A histidine on a strand of the target, an NlpC/P60 domain-containing protein from Sphingomonadaceae, stands out in a site built mostly from loops. Its ring offers a binder both hydrogen bonds and a flat surface to rest against.

Target sequence: MSSAERAATVVAAARALVGVRFRLHGRSAATGLDCVGLAAVALERAGHGGAVPTRYGLRLSRTAPVEQWLREAGLWPVEDAGPGDLALVRPGPMQLHLMIVVPGGFVHAHAGLGRVVEMPGGSPWPVLGWWRPGEGPA

Starting minibinder, 64 residues: MRVRVIIFRFNLKTGELESFSAEFEVDPNRPPDDIIVALMIVETEYFPGKDPDYIYSHRVINLD

Backbone model:
Amino acid sequence: MSSAERAATVVAAARALVGVRFRLHGRSAATGLDCVGLAAVALERAGHGGAVPTRYGLRLSRTAPVEQWLREAGLWPVEDAGPGDLALVRPGPMQLHLMIVVPGGFVHAHAGLGRVVEMPGGSPWPVLGWWRPGEGPA
Amino acid sequence: MRVRVIIFRFNLKTGELESFSAEFEVDPNRPPDDIIVALMIVETEYFPGKDPDYIYSHRVINLD
């Protein structure tokens, strides 16, 4: 599968999850997703064979545990965003969040609205990094 | 266990009060941490970037 085909497949999987219920610690589209669950289910449906974490810690003071999870899930840091990448963002001092890059915006799990949404435009929160599925360092 | 989280901010210069709410299912064996997590998430979704011109507060209501 080419890099462009992989990106398109991740985008399609993410967009198919728009409207799925938000659930804290949610890992299933049938019962609800949080941001980690959304990333895991979208990547799995896109054919990416990464490990799904058993925990999600929103009170992280450092990025290292989330970055380790991303590497173990088979994602690699990139300098510039592309469709199908994960955005690691910091909405607050003790908070991390994951979003999926799509053309024109992001798909992410929105707790206040109670569902997965597609958000047009740029990130409302500082971006700490972009993470691309399917390739190791070359 | 179902909870309603309500977040508020009050503008010290204009006197305007804003509020938003969301409902969560929390695991009865996790309630203090999940409630704190829910408050943080909802606050940053609606009130990104704290502003010194505002006072922020919240309320949690058990719906069960």

That histidine is target His110, met by Glu45 and Tyr46 on the binder's helix. All structures and binding changes here come from a computational model, and none is measured. Each variant makes substitutions in the binder and is compared with the reference, the best design so far.

Does the S21L+A22D+I36P variant gain or lose affinity for the target?

Prediction: It loses a great deal, and no reliable pose emerges. In the reference, binder Ser21 and Ala22 lie on the second strand by target Gly112, while binder Ile36 rests against target Arg59. Aspartate may fit poorly in alanine's small space, and proline may distort the helix, but neither effect is isolated.

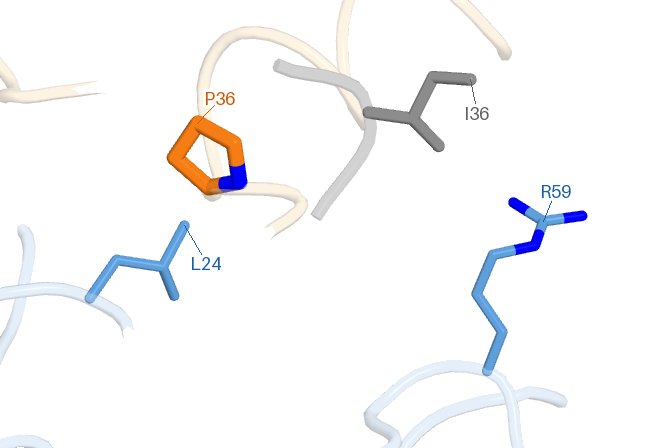
I36P overlaid on the reference pose, with the old side chain gray, the new one orange, and target Leu24 and Arg59 blue. Throughout, dashed lines are the polar contacts of just the one model drawn; the discussion ignores those that don't recur across predictions.

Should D34S+Y46N+P48Y go into the affinity-maturation round?

Prediction: No; it seems to undermine binding severely, leaving the pose uncertain. Binder Asp34 normally hydrogen-bonds to target His25, binder Tyr46 lies against target His110 and Gly112, and binder Pro48 grazes target Trp125. Serine gives up the charge and asparagine the aromatic face, either of which could matter.

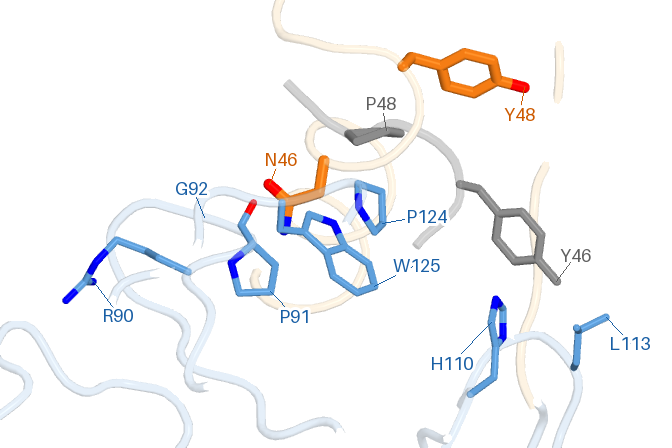
Y46N+P48Y overlaid on the reference pose, near target Pro91, His110 and Trp125.

I41Y+V42W: keep or toss, binding-wise?

Prediction: Toss; modelled binding worsens sharply. On the binder's helix, Ile41 fits against target Leu58 and Ala111, and Val42 just reaches target Ala111 and Gly112. The variant cannot be placed with confidence, but such bulky rings plausibly hold the helix away from the site.

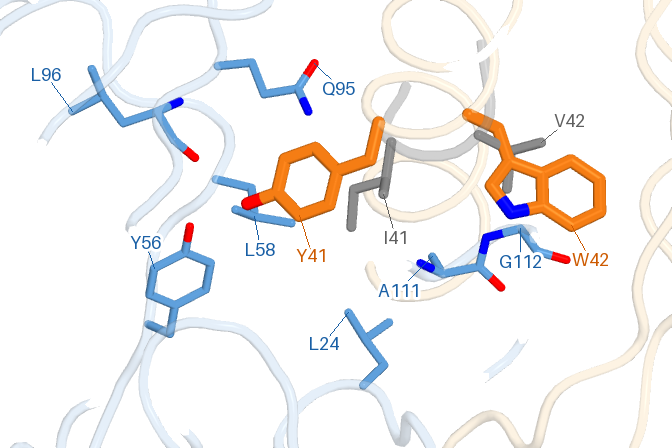
I41Y+V42W overlaid on the reference pose, with target Leu58, Ala111 and Gly112.

Is binding impaired by V37R+T44I?

Prediction: Yes, badly, and the model settles on no trustworthy pose. Binder Thr44 sits against target Pro91 and hydrogen-bonds to target Gln95; isoleucine keeps its branching but lacks its hydroxyl. Arginine also brings a long, charged chain to where binder Val37 brushes target Leu24 and Leu58. Either mismatch could contribute.

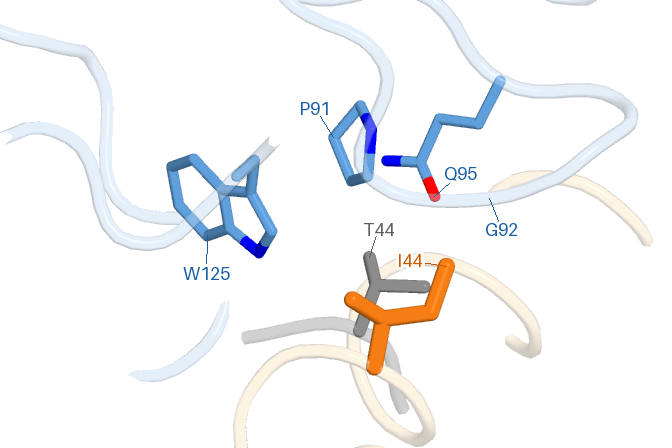
T44I beside target Pro91, Gln95 and Trp125.

What is the effect of A22Q+Y46S on binding?

Prediction: Negative, and strongly so, with the new contacts unresolved. Binder Ala22 and Tyr46 both touch target Gly112, whose lack of a side chain permits a close approach. Glutamine may crowd that spot, while serine probably cannot cover target His110 as tyrosine does.

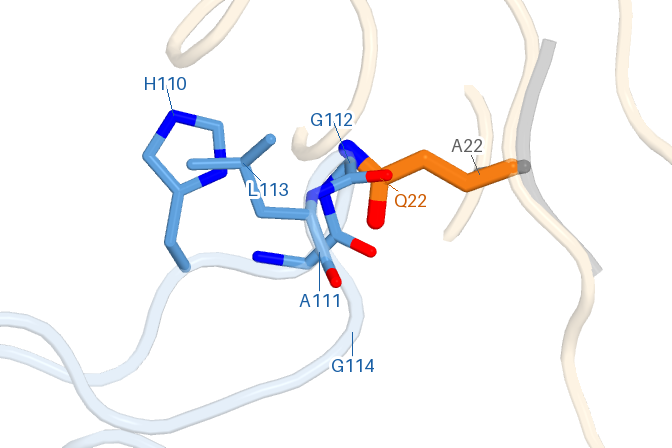
A22Q overlaid on the reference pose, beside target Ala111, Gly112 and Leu113.

Does the N29D+R30G+S57W variant gain or lose affinity?

Prediction: It loses affinity, and its placement is doubtful. Of these binder residues, only Arg30 contacts the target steadily, reaching from a loop to hydrogen-bond with target His25. Losing that bond need not be the cause: glycine could loosen the loop, or tryptophan on the third strand could disturb the fold.

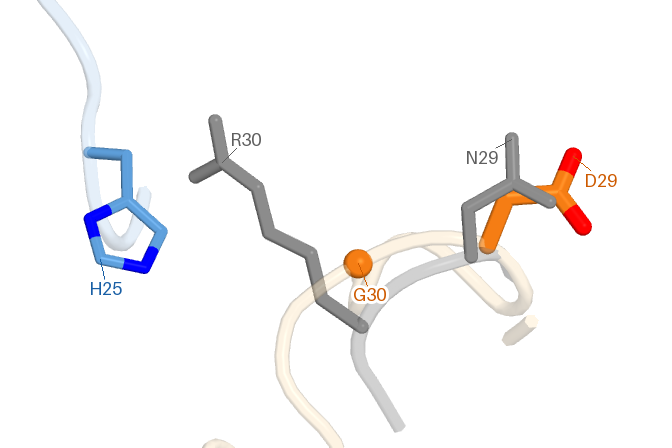
N29D+R30G near target His25.

Does E45S+Y46I belong in the affinity-maturation round?

Prediction: No; it seems to weaken binding greatly and yields no dependable pose. Binder Glu45 hydrogen-bonds to target His110 and to the backbone of target Ala111 and Gly112. A carboxylate suits such a cluster of donors, and serine is probably too short to reach them. Isoleucine removes the neighbouring tyrosine ring as well, so the blame cannot be divided.

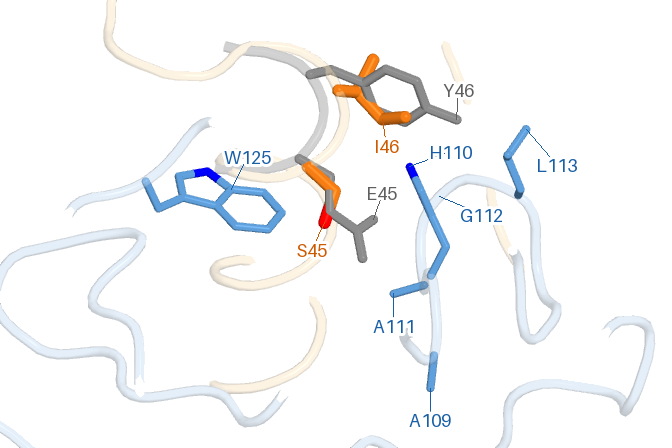
E45S+Y46I facing target His110, Ala111 and Gly112.

R30H+E45S+Y46R: keep or toss?

Prediction: Toss; computed binding is far worse, and the arrangement is unclear. The binder again gives up Glu45 and Tyr46 at target His110, along with Arg30 at target His25. Arginine can stack on rings, but at binder position 46 it does not rescue this combination.

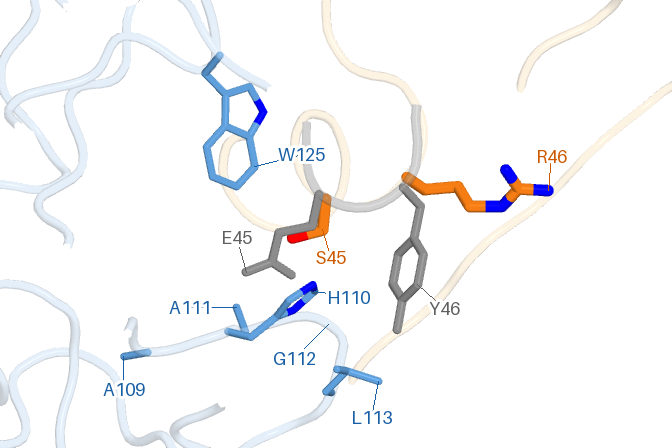
E45S+Y46R with target His110, Gly112 and Trp125.

Does I36M+T44S impair binding?

Prediction: Not at all; binding is enhanced, and this variant becomes the reference. Binder Ser44 retains threonine's contact with target Pro91, its hydrogen bond to target Gln95 and its backbone hydrogen bond with target Trp125, though it no longer presses against Gln95. A small hydroxyl side chain thus seems sufficient. Binder Met36 loses isoleucine's contact with target Arg59 and finds no steady replacement, so the contacts do not explain the gain.

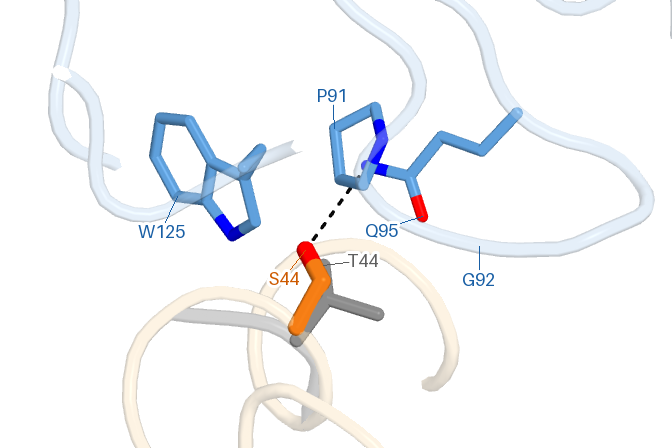
T44S among target Pro91, Gln95 and Trp125.

Is affinity gained or lost with D34S+I41L+E45I?

Prediction: Much is lost, and no convincing pose remains. Isoleucine cannot reproduce the side-chain hydrogen bonds of binder Glu45 around target His110, a likely cost. However, the variant also alters binder Asp34 at target His25 and reshapes binder Ile41 at target Ala111.

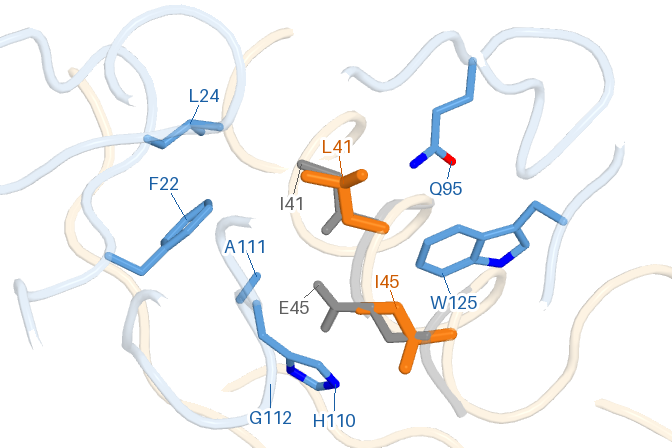
I41L+E45I overlaid on the reference pose, with target Phe22, His110 and Ala111.

Should D34F+E45M be taken into affinity maturation?

Prediction: No; it seems to damage binding heavily, and the binder's position is uncertain. Methionine has roughly the reach of binder Glu45 without its carboxylate, and phenylalanine cannot hydrogen-bond to target His25 as binder Asp34 does. Hydrophobic bulk appears a poor exchange for polar contacts at one or both target histidines.

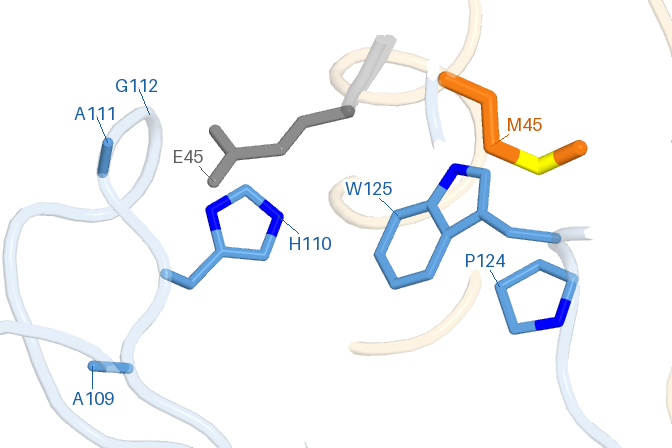
E45M beside target His110, Ala111 and Trp125.

R30H+S44D: keep or toss, as far as binding goes?

Prediction: Toss; expected binding falls steeply, with no reliable pose to inspect. Aspartate puts a charge where binder Ser44 nestles against target Pro91, and shielding that charge from water could be costly. The exchange of binder Arg30, which lies against target His25 and Tyr56, clouds that reading.

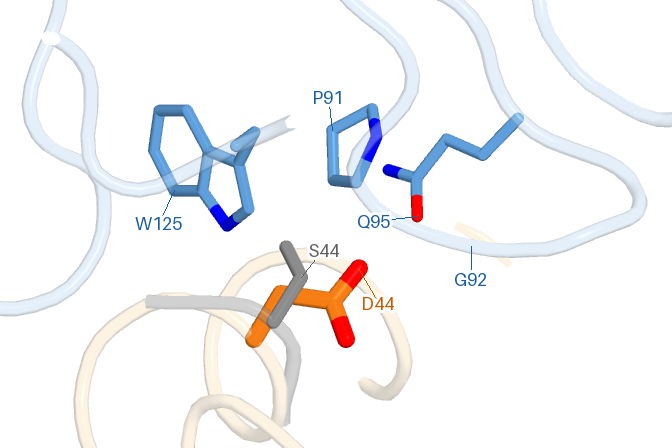
S44D near target Pro91, Gly92 and Gln95.

Is binding impaired by V37F+Y46K+P48I?

Prediction: Yes, impaired. Binder Phe37 adds target Leu58 to valine's contacts with target Leu24 and Arg59. Binder Ile48 settles against target Pro124, which proline only grazes, and binder Glu45 now touches target Trp125. Binder Lys46, however, holds none of tyrosine's contacts with target His110 and Gly112, a loss that may outweigh the added packing.

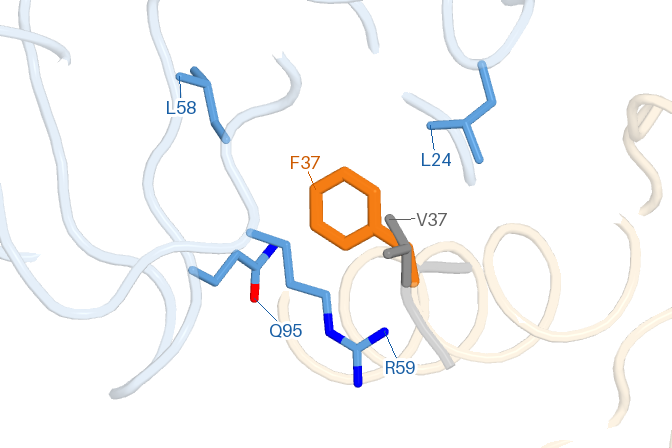
V37F with target Leu24, Leu58 and Arg59.

How does E25S+I41V affect binding?

Prediction: Negatively. Binder Val41 still meets target Ala111, but is a carbon smaller than isoleucine. On the binder's second strand, Ser25 loses glutamate's faint contact with target Arg23. Looser filling or weaker charge attraction could be responsible, though the contacts change too little to say.

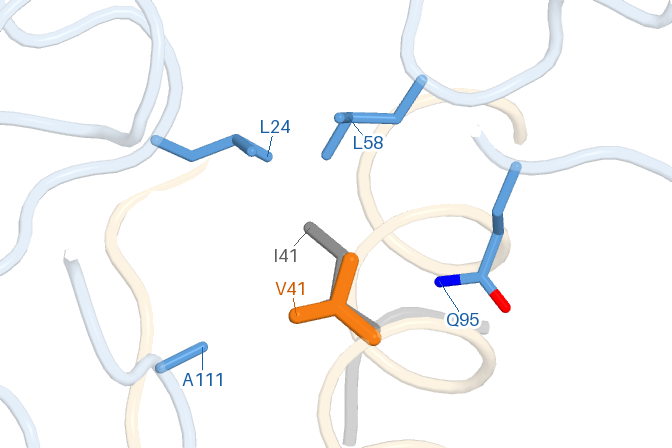
I41V among target Leu24, Leu58 and Ala111.

Does the S21M+I41M+P48I variant gain or lose affinity?

Prediction: It loses affinity by a wide margin and cannot be positioned reliably. In the reference, binder Ile41 rests on target Ala111, while binder Ser21 skims target Gly112 and binder Pro48 skims target Pro124 and Trp125. These modest contacts identify no culprit, although removing proline may loosen the loop after the helix.

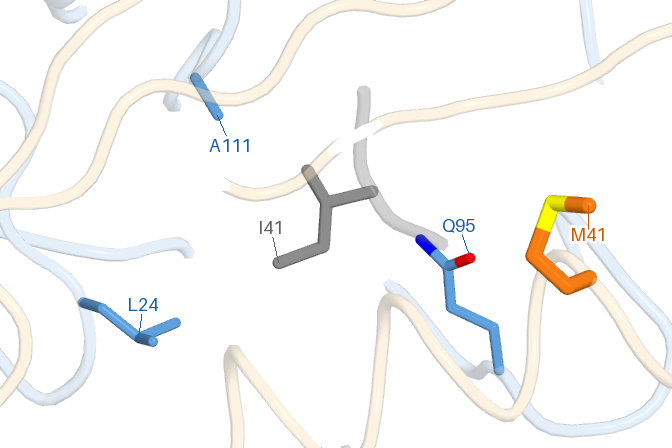
I41M overlaid on the reference pose, near target Leu24, Gln95 and Ala111.

Should R30D+S44T go into the affinity-maturation round?

Prediction: Optional; binding seems about the same, and the reference stays. Binder Asp30 loses arginine's contacts with target His25 and Tyr56, while binder Thr44 keeps serine's hydrogen bonds and restores packing against target Gln95. Unless the effects cancel, the binder can spare Arg30 and accepts either hydroxyl residue at position 44.

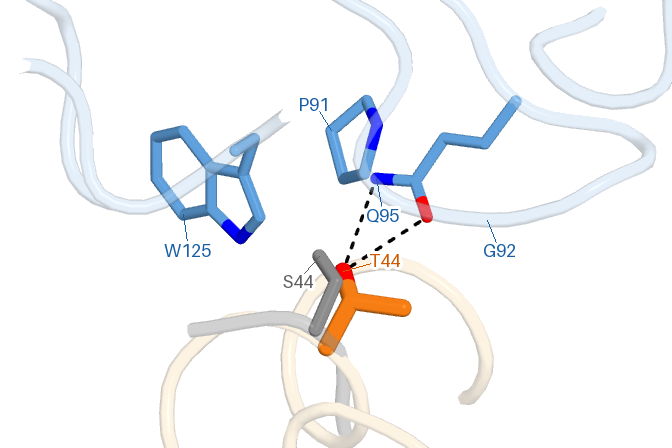
S44T beside target Pro91, Gln95 and Trp125.

V37E+I41M+V42L: keep or toss, binding-wise?

Prediction: Keep; modelled binding improves, making this the reference. Binder Glu37 stays against target Leu24 and trades valine's contact with target Arg59 for a hydrogen bond to target His25, despite the like charge of binder Asp34 nearby. Binder Met41 extends beyond target Ala111 to Phe22 and Leu24, a hydrophobic patch suited to its flexible chain. Binder Leu42 lightly touches target Ala111 and Gly112, where valine has no steady contact.

Elsewhere, binder Phe24 gains target Leu24, binder Asp33 forms a backbone hydrogen bond with target Arg59, and binder Arg30 stops leaning on target His25. No substitution earns the credit alone, and the poor showing of S21M+I41M+P48I warns that methionine is no guarantee.

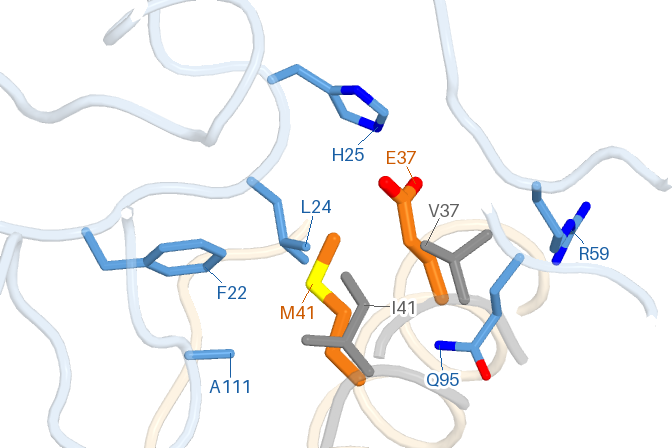
V37E+I41M with target Phe22, Leu24, His25 and Ala111.

Does I7V+P32R impair binding?

Prediction: Not at all; it is enhanced, and both substitutions carry forward. Binder position 7 lies on the first strand and position 32 early in the helix, and neither contacts the target steadily before or after. Direct contacts therefore offer no explanation, though a change in the binder's internal packing or helix placement is possible.

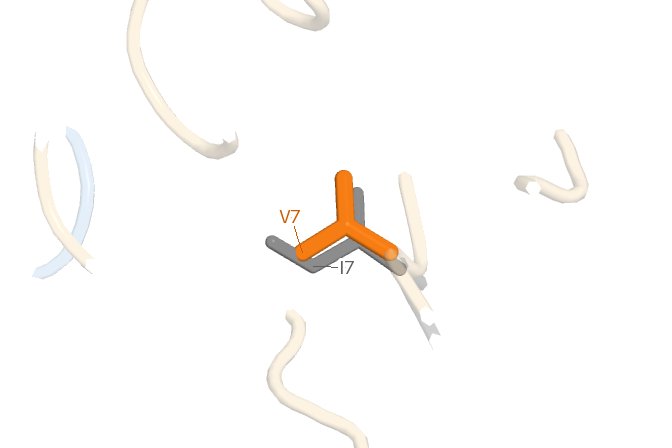
I7V in the binder, with no target residue close enough to be drawn.

This last variant is the best overall. It carries I7V+P32R+I36M+V37E+I41M+V42L+T44S, has a confidently modelled interface, and is predicted to bind far better than the starting design.

Final sequence: MRVRVIVFRFNLKTGELESFSAEFEVDPNRPRDDIMEALMMLESEYFPGKDPDYIYSHRVINLD

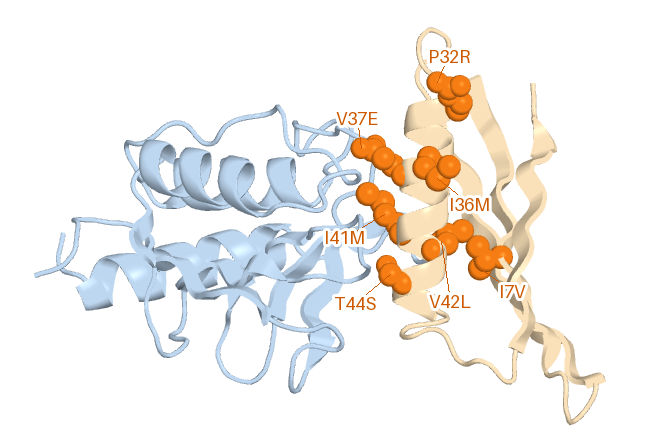
The whole final complex, with the target pale blue, the binder pale orange and the side chains that differ from the start as orange spheres.

The predictions favor a binder helix with polar groups at both target histidines and hydrophobic packing between them. At target His110 and the adjoining loop, they favor binder Glu45 for hydrogen bonds and Tyr46 for its ring. Every variant replacing either fares worse, though always alongside other substitutions. At target His25, the favored partners are the carboxylates of binder Asp34 and Glu37.

Target Phe22, Leu24 and Ala111 appear to suit binder Met41 and Phe24, while target Pro91 and Gln95 suit serine or threonine at binder position 44. The best model also keeps a small binder Ala22 against target Gly112, lays binder Met40 against target Met94 and Gln95, and pairs binder Asp33 with target Arg59 in a salt bridge.

The predictions disfavor combinations that strip the binder's carboxylates at 34 or 45, remove its ring at 46 or hydroxyl at 44, put large aromatics at 41 and 42, introduce proline at 36, or replace Ala22 or Pro48.